# Redesigning a minibinder against a bacterial Hsp90 ATPase activator homologue

The target was the bacterial Activator of Hsp90 ATPase homologue 1/2-like C-terminal domain-containing protein.

Target sequence: MSDLKSAVFKIHIEAPIQRVWEALTREKEVLPHFYNSVMHTPALAAGSPLRIRSLDEKFTAVVGDILEVEAPRRFVHTMMFTQLEDAPSKVTYELTEKDGGTELIMLLDDVPAGSKSEGYMMSGGPFITETLKGVIENGRPPLKHRMFLGMIGLFGFMTPKVCRTENWSFDRKIS

Starting minibinder sequence: DDDDIIFGLPRREAWDLFFDLGFYFVYDSDVDVENENIGDVLALTIREYAELRGYPADWRPRYQ

Here is the predicted structure of the unmutated complex.
């Protein structure tokens, strides 16, 4: 039995809950908060596979299954990094109207302790929430976030071959 | 694993190091981004990271 960890990241976004929900769940468009990737799914609904793919669709970096969708308040999915061999984790986004804006809570569960996935997710939580806030409130991520995102685009050629999209069709089961 | 060598590392390891450096840049680095182009920001971030980790001054993400 491996040790599993949980984490919580919270941020306030000065926008209506519906705007935050649409930005968080947008399909077929670039999502800066997911490292300029695109969310692919047959349907935004419980039971559907989830794939986070490069814009050119050559690479799939994150895979999982959608567990819950309750618009505009709750989105739950599993996730696994395709370049790693760690067991899947669970991500929960909860949105609540608060103080004239939206409180976004990002919960991580089932994170394998001591794994490379843990490192990515612990840094990724703040990055995702802060980037989403910047895009919604200011039309763009914070400056350092934008520079990192730009570098990801320049170094896309380094993406591991195991991440190639042909390896991660919707039909592939995620354990 | 991918067998390709990039920057002297297997591709998967190079990709992981790239993200580690990226998060270091965003959250821990003192590099002044207001007056530097992106190539200089990368080079300075790598140097700062190596110094923090105690690596040699000529350290690169590998290939020795």
């Amino acid at each position: 039995m491996s040790d599993l960890k949980s984490a919580v990241f919270k941020i306030h976004i000065e926008a209506p809950i519906q705007r935050v929900w649409e930005a968080l769940t947008r399909e077929k468009e670039v999502l800066p908060h997911f490292y300029n990737s695109v969310m692919h799914t047959p349907a935004l609904a419980a039971g559907s596979p989830l794939r986070i793919r490069s814009l050119d669709e050559k690479f799939t970096a994150v895979v999982g299954d959608i567990l819950e969708v309750e618009a505009p308040r709750r989105f739950v999915h599993t996730m696994m990094f395709t370049q790693l061999e760690d067991a899947p984790s669970k991500v929960t986004y909860e949105l609540t109207e608060k103080d004239g804006g939206t409180e976004l809570i990002m919960l991580l569960d089932d994170v394998p302790a001591g794994s490379k996935s843990e490192g990515y997710m612990m840094s990724g939580g703040p990055f995702i929430t802060e980037t989403l806030k910047g895009v919604i409130e200011n039309g763009r991520p914070p400056l350092k976030h934008r520079m990192f995102l730009g570098m990801i685009g320049l170094f896309g050629f380094m993406t591991p071959k195991v991440c190639r999209t042909e390896n991660w069709s919707f039909d592939r089961k995620i354990s | 694993d991918d067998d390709d060598i990039i920057f002297g590392l297997p591709r998967r390891e190079a990709w992981d190091l790239f993200f580690d450096l990226g998060f270091y840049f965003v959250y821990d680095s003192d590099v002044d981004v207001e007056n530097e182009n992106i190539g200089d920001v990368l080079a300075l971030t790598i140097r700062e990271y190596a110094e923090l980790r105690g690596y040699p001054a000529d350290w690169r993400p590998r290939y020795q």

All structures and effects on binding were computed predictions, not measurements.

## Trial 1: Gly22Ala

Gly22Ala was predicted to impair binding severely compared with the starting design, the initial reference. Gly22, in the binder's first helix, had only grazed target Phe148. The variant could not be placed reliably, so crowding by the added methyl group was only a possible explanation.

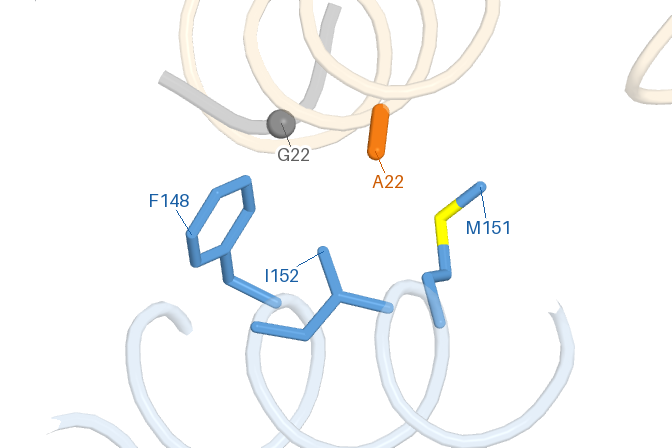
Gly22Ala near target Phe148, Met151 and Ile152, with the old residue gray, the new one orange and target residues blue. Dashes in these pictures mark polar contacts in a single prediction; the text counts only contacts that most of the models share.

## Trial 2: Arg11Asn

Arg11Asn was predicted to impair binding greatly. From the first helix, Arg11 had hydrogen-bonded to the target's Phe157 backbone and rested on Pro160, despite the nearby positive charge of Lys161. No dependable complex emerged; asparagine may have been too short to keep these contacts.

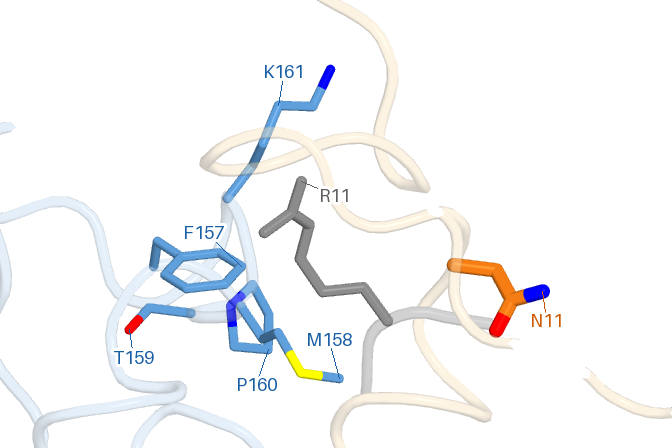
Arg11Asn beside target Phe157, Pro160 and Lys161.

## Trial 3: Arg11Leu/Asp20Glu

Together, Arg11Leu/Asp20Glu were predicted to impair binding sharply, leaving the binder's placement uncertain. Leucine could not supply arginine's side-chain hydrogen bonds, while Asp20, in the same helix, had merely brushed target Lys116 and Tyr120. Losing Arg11 was a plausible cause, but neither replacement was tested alone.

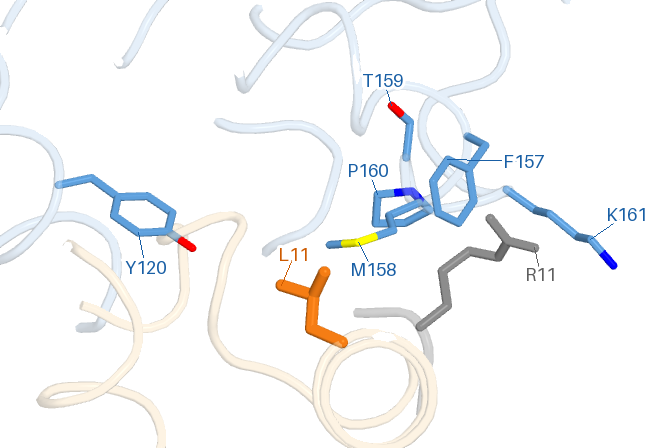
Arg11Leu overlaid on the reference pose, near target Phe157, Pro160 and Lys161.

## Trial 4: Phe25Asp

Phe25Asp, in the first helix, was predicted to impair binding strongly. Phe25 had lain against target Lys144 and Met147, its backbone hydrogen-bonded to the lysine. The variant had no reliable pose, suggesting that a possible charge pair could not substitute for nonpolar packing.

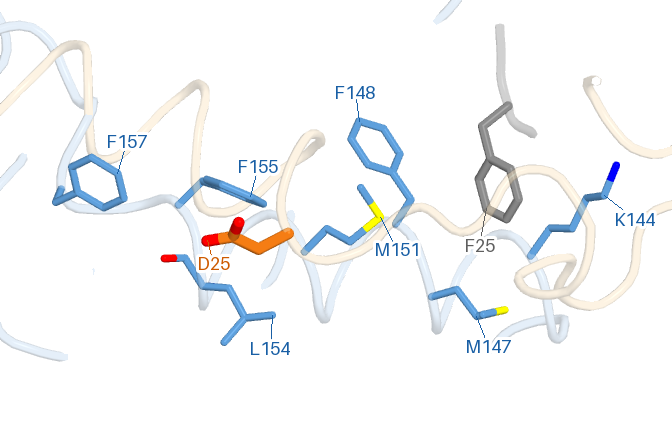
Phe25Asp overlaid on the reference pose, near target Lys144 and Met147.

## Trial 5: Asp2Glu/Asp20Ser

The pair Asp2Glu/Asp20Ser was predicted to impair binding severely and gave no trustworthy complex. Asp2, in the binder's opening loop, had contacted target Pro160 and hydrogen-bonded to the backbone of Lys161 and Val162. A longer side chain might have upset that geometry, although the binder's new Ser20 could also have contributed.

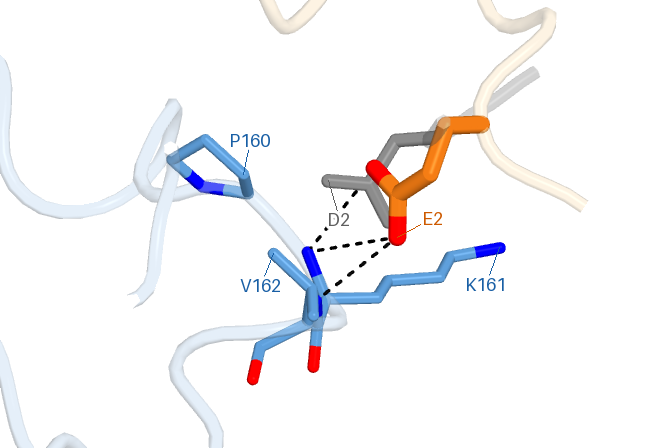
Asp2Glu beside target Pro160, Lys161 and Val162.

## Trial 6: Phe18Gly/Asp20Ala

Phe18Gly/Asp20Ala was predicted to impair binding greatly, with no convincing pose. Phe18, in the first helix, had nestled against target Phe148, Met151, Ile152 and Phe155. Glycine removed that hydrophobic side chain and may have loosened the helix, though its effect was not separated from that of Asp20Ala.

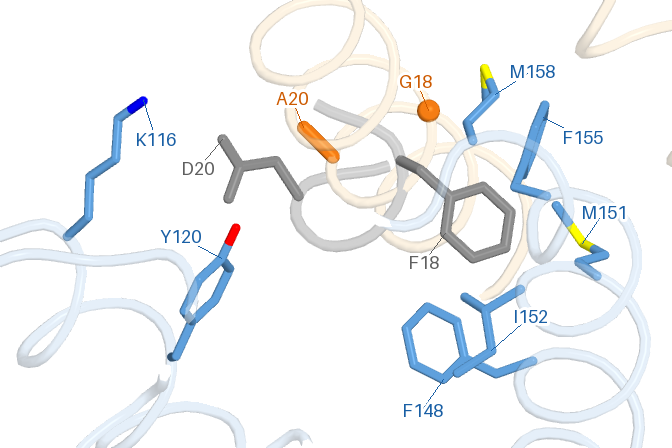
Phe18Gly/Asp20Ala with target Lys116, Tyr120, Phe148, Met151, Ile152 and Phe155.

## Trial 7: Gly22Asp

Gly22Asp was predicted to impair binding drastically. The light contact with target Phe148 gave way to an uncertain pose. Since alanine had also fared badly, limited space seemed a better explanation than charge alone.

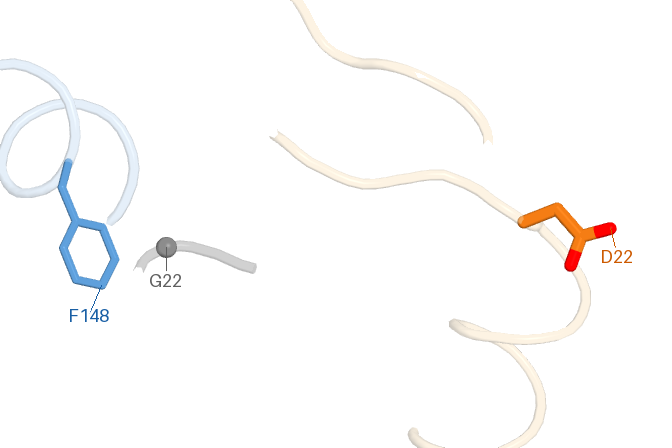
Gly22Asp overlaid on the reference pose, beside target Phe148.

## Trial 8: Phe18Met

Phe18Met was predicted to impair binding strongly, and the variant could not be positioned with confidence. Methionine is hydrophobic but flexible, so the target patch around Phe148 and Phe155 apparently preferred a broad, rigid ring.

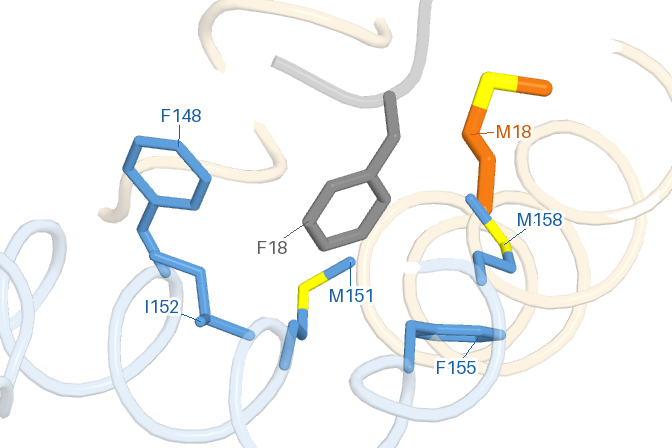
Phe18Met overlaid on the reference pose, among target Phe148, Met151, Ile152 and Phe155.

## Trial 9: Asn37Phe

Asn37Phe was predicted to improve binding, and this variant became the reference. Neither residue at this position in the binder's first strand touched the target consistently, so direct contacts did not explain the gain.

The pose shifted, however. Binder Phe7, Val31 and Ile38 gained packing against target Phe157, Ser123 and Pro126, respectively. Binder Phe25 and Ser29 lost their backbone hydrogen bonds to target Lys144, and binder Val33 left target Leu143. The replacement probably acted indirectly, by changing how the binder sat.

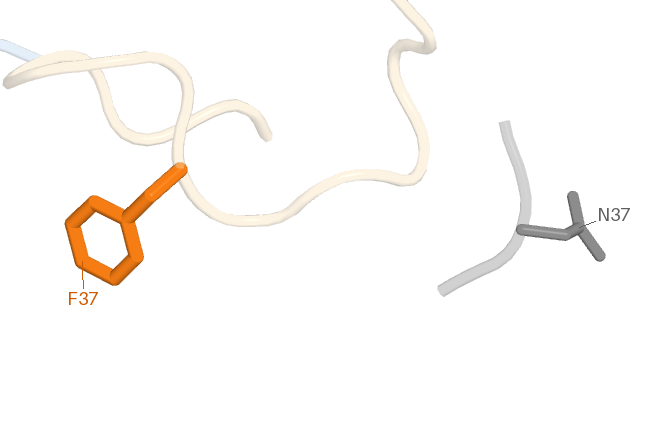
Asn37Phe with the old binder overlaid on the new pose and no target residue close enough to draw.

## Trial 10: Phe23Leu/Ala43Lys

Phe23Leu/Ala43Lys was predicted to impair binding. In the first helix, Phe23 had reached target Tyr35, Ser123, Gly124, Phe127 and Phe148; leucine kept only Ser123 and Phe148. In the second strand, Lys43 met target Phe9 as alanine had. The lost aromatic packing was a likely cause, although the replacements were not separated.

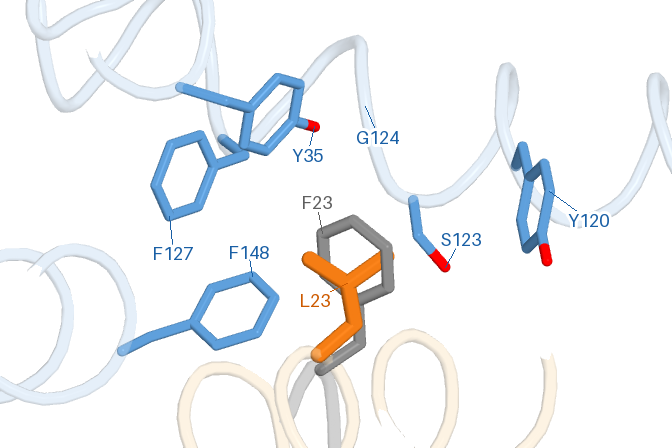
Phe23Leu among target Tyr35, Ser123, Gly124, Phe127 and Phe148.

## Trial 11: Phe18Met

On the reference carrying Phe37, Phe18Met was predicted to impair binding severely. Binder Phe18 had kept its hydrophobic partners through the shift, and methionine again yielded no reliable complex, reinforcing the case for a ring.

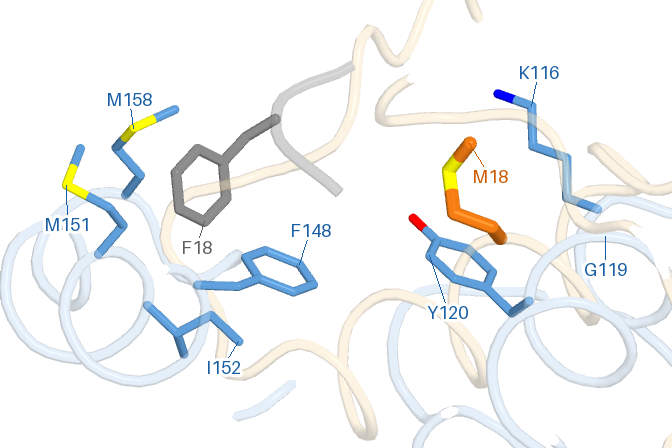
Phe18Met overlaid on the reference pose, near target Phe148, Met151 and Ile152.

## Trial 12: Val26Leu

Val26Leu, in the first helix, was predicted to impair binding greatly. Both side chains contacted target Phe127, Lys144, His145 and Phe148, but the pose moved. Binder Phe7, Phe18 and Tyr27 lost packing against target Phe157, Phe148 and Phe127, respectively. The larger leucine may have displaced the helix, at a cost that new contacts around target Lys144 did not offset.

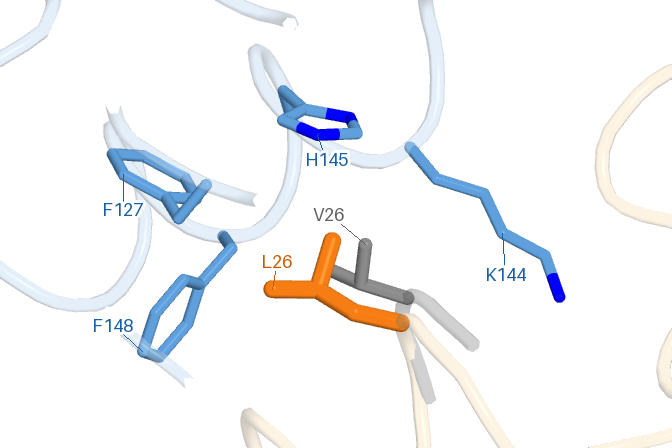
Val26Leu against target Phe127, Lys144, His145 and Phe148.

## Trial 13: Val41Thr/Ala43Val

Val41Thr/Ala43Val was predicted to improve binding, and both second-strand replacements joined Phe37 in the reference. Val41 had touched target Phe9, Ile11, Pro126 and Glu130. Threonine, similar in shape but bearing a hydroxyl, kept the Phe9 contact and hydrogen-bonded to target Thr129 and Glu130, with its backbone also bonding to Glu130. Binder Val43, like alanine, rested on target Phe9. This trial alone could not apportion the gain.

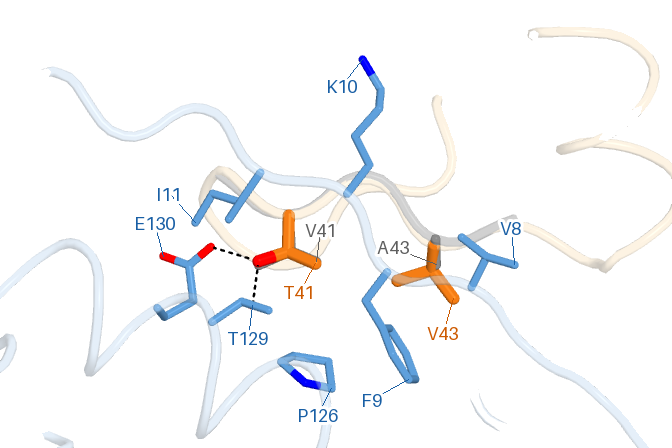
Val41Thr/Ala43Val near target Phe9, Thr129 and Glu130.

## Trial 14: Leu42Glu

Leu42Glu, in the second strand, was predicted to impair binding. Glutamate retained leucine's packing and backbone pairing with target Lys10 and added a salt bridge to it. Despite some new packing elsewhere, binder Phe23, Ile46 and Leu52 lost contact with target Gly124, Leu107 and Lys10, respectively. The salt bridge may not have repaid those losses and the cost of stripping water from the charges.

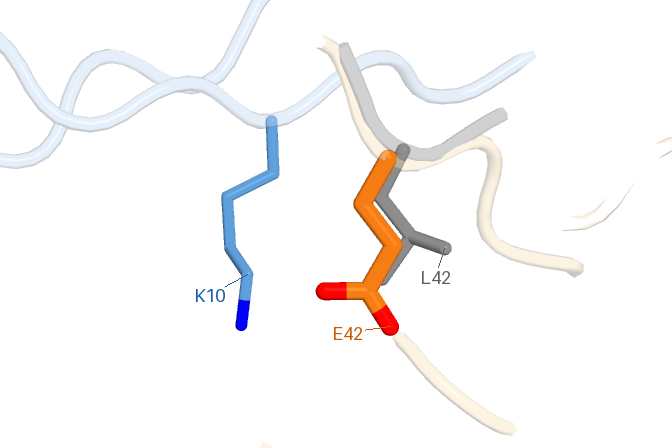
Leu42Glu beside target Lys10.

## Trial 15: Thr41Val

The reversal Thr41Val was predicted to impair binding sharply. Valine regained packing against target Ile11 and Pro126 but gave up the hydrogen bonds to Thr129 and Glu130. Because binder Val43 stayed, this trial isolated the value of Thr41, whose hydroxyl presumably suited these polar neighbors.

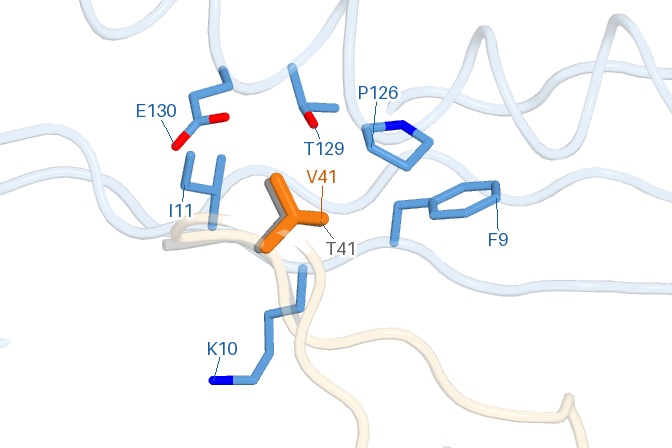
Thr41Val near target Phe9, Ile11, Pro126, Thr129 and Glu130.

## Trial 16: Gly22Ala/Phe25Trp

In combination, Gly22Ala/Phe25Trp were predicted to impair binding. Trp25 preserved the packing against target Lys144 and Met147 and added a backbone hydrogen bond to Lys144. Ala22 settled against target Phe148, while binder Phe18 lost that partner. Added bulk at either position could have nudged the helix.

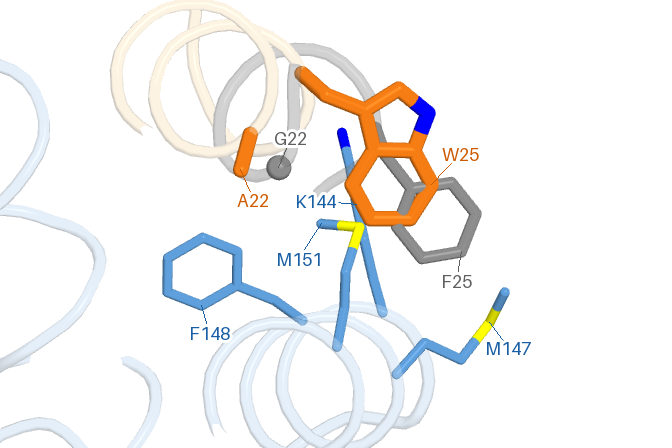
Gly22Ala/Phe25Trp near target Lys144, Met147, Phe148 and Met151.

## Trial 17: Val33Ile/Leu42Glu

Val33Ile/Leu42Glu was predicted to impair binding. In a binder loop, Ile33 reached target Met122, whereas valine had no lasting contact. Glu42 again formed a salt bridge with target Lys10, and binder Ile46 and Leu52 again lost packing. The resemblance to Leu42Glu alone pointed toward the glutamate.

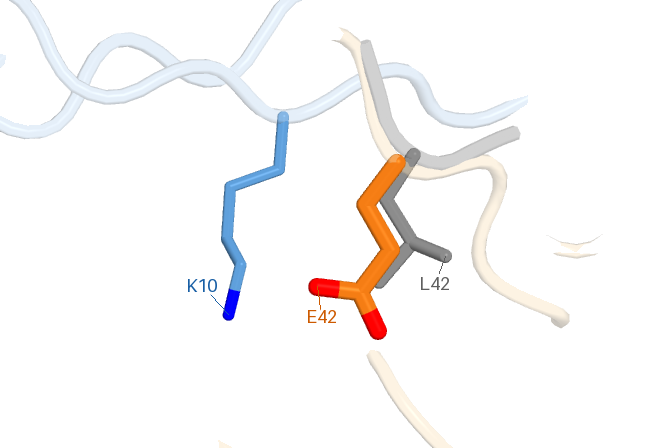
Leu42Glu, from the paired replacement, beside target Lys10.

## Trial 18: Val33Ile

Alone, Val33Ile was predicted to leave binding essentially unchanged, and it was not carried forward. Isoleucine only skimmed target Met122. This neutrality supported Leu42Glu as the source of the preceding loss.

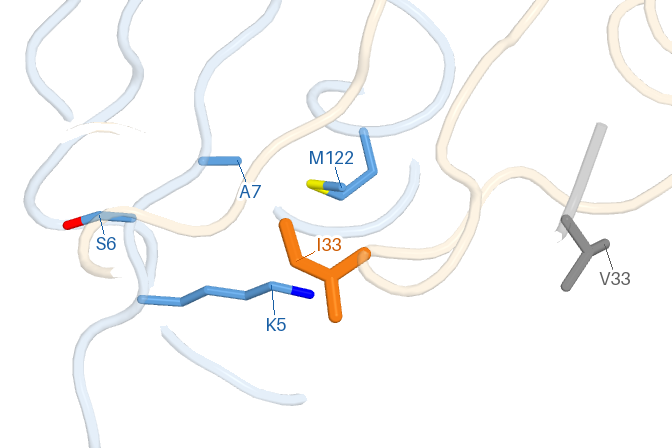
Val33Ile near target Met122, with the old binder overlaid on the new pose.

## Trial 19: Phe18Met/Gly22Ala

Phe18Met/Gly22Ala was predicted to impair binding. Met18 kept target Ile152 and Phe155 but lost Phe148 and Met151. Ala22 now pressed against target Phe148, apparently without making up for the missing ring. The penalty was milder than for either replacement alone, but the reference had changed, so this did not establish compensation.

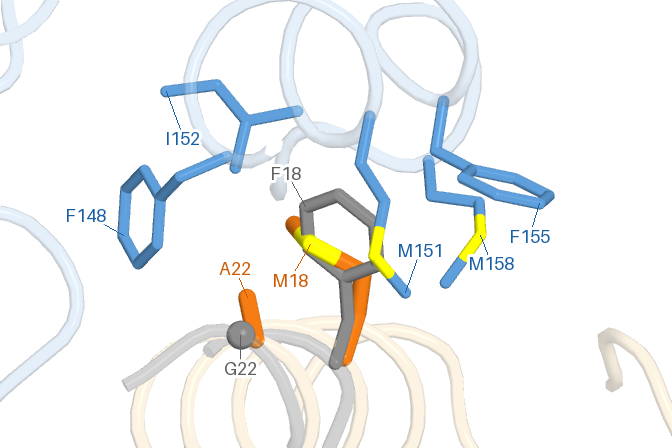
Phe18Met/Gly22Ala among target Phe148, Met151, Ile152 and Phe155.

## The resulting design: Asn37Phe/Val41Thr/Ala43Val

The best design came from trial 13. Its replacements together were predicted to improve binding greatly over the start, and its interface was modelled with confidence.

Final sequence: DDDDIIFGLPRREAWDLFFDLGFYFVYDSDVDVENEFIGDTLVLTIREYAELRGYPADWRPRYQ

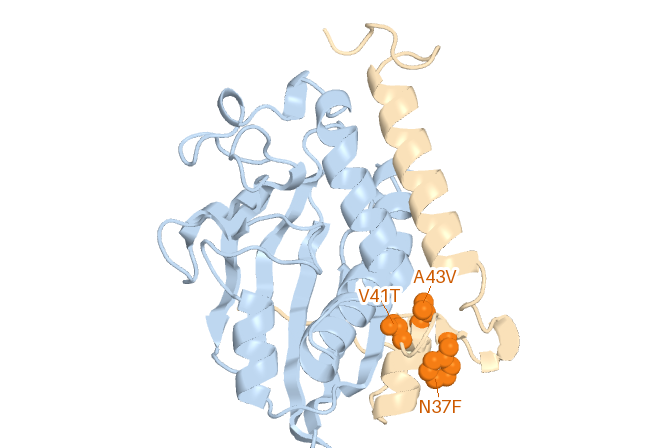
The whole final complex, with the target pale blue, the binder pale orange and Asn37Phe/Val41Thr/Ala43Val as orange spheres.

## What this target wanted from a binder

The predictions favored a closely fitted, aromatic first helix: binder Phe18 against target Phe148, Met151, Ile152 and Phe155; Phe23 against target Tyr35 and Phe127; and Phe25 against target Lys144 and Met147. They also favored glycine at binder position 22, compact valine at 26, and Arg11 reaching the target's Phe157 backbone.

Along the binder's second strand, they favored small, hydrogen-bonding Thr41 beside target Thr129 and Glu130, and nonpolar Leu42, whose backbone paired with target Lys10. Binder Phe37 seemed to help indirectly, while the contribution of Val43 remained unresolved.

The predictions argued against removing those aromatic rings, shortening Arg11, enlarging positions 22 or 26, dropping the hydroxyl at 41, or trading Leu42 for glutamate to gain a salt bridge.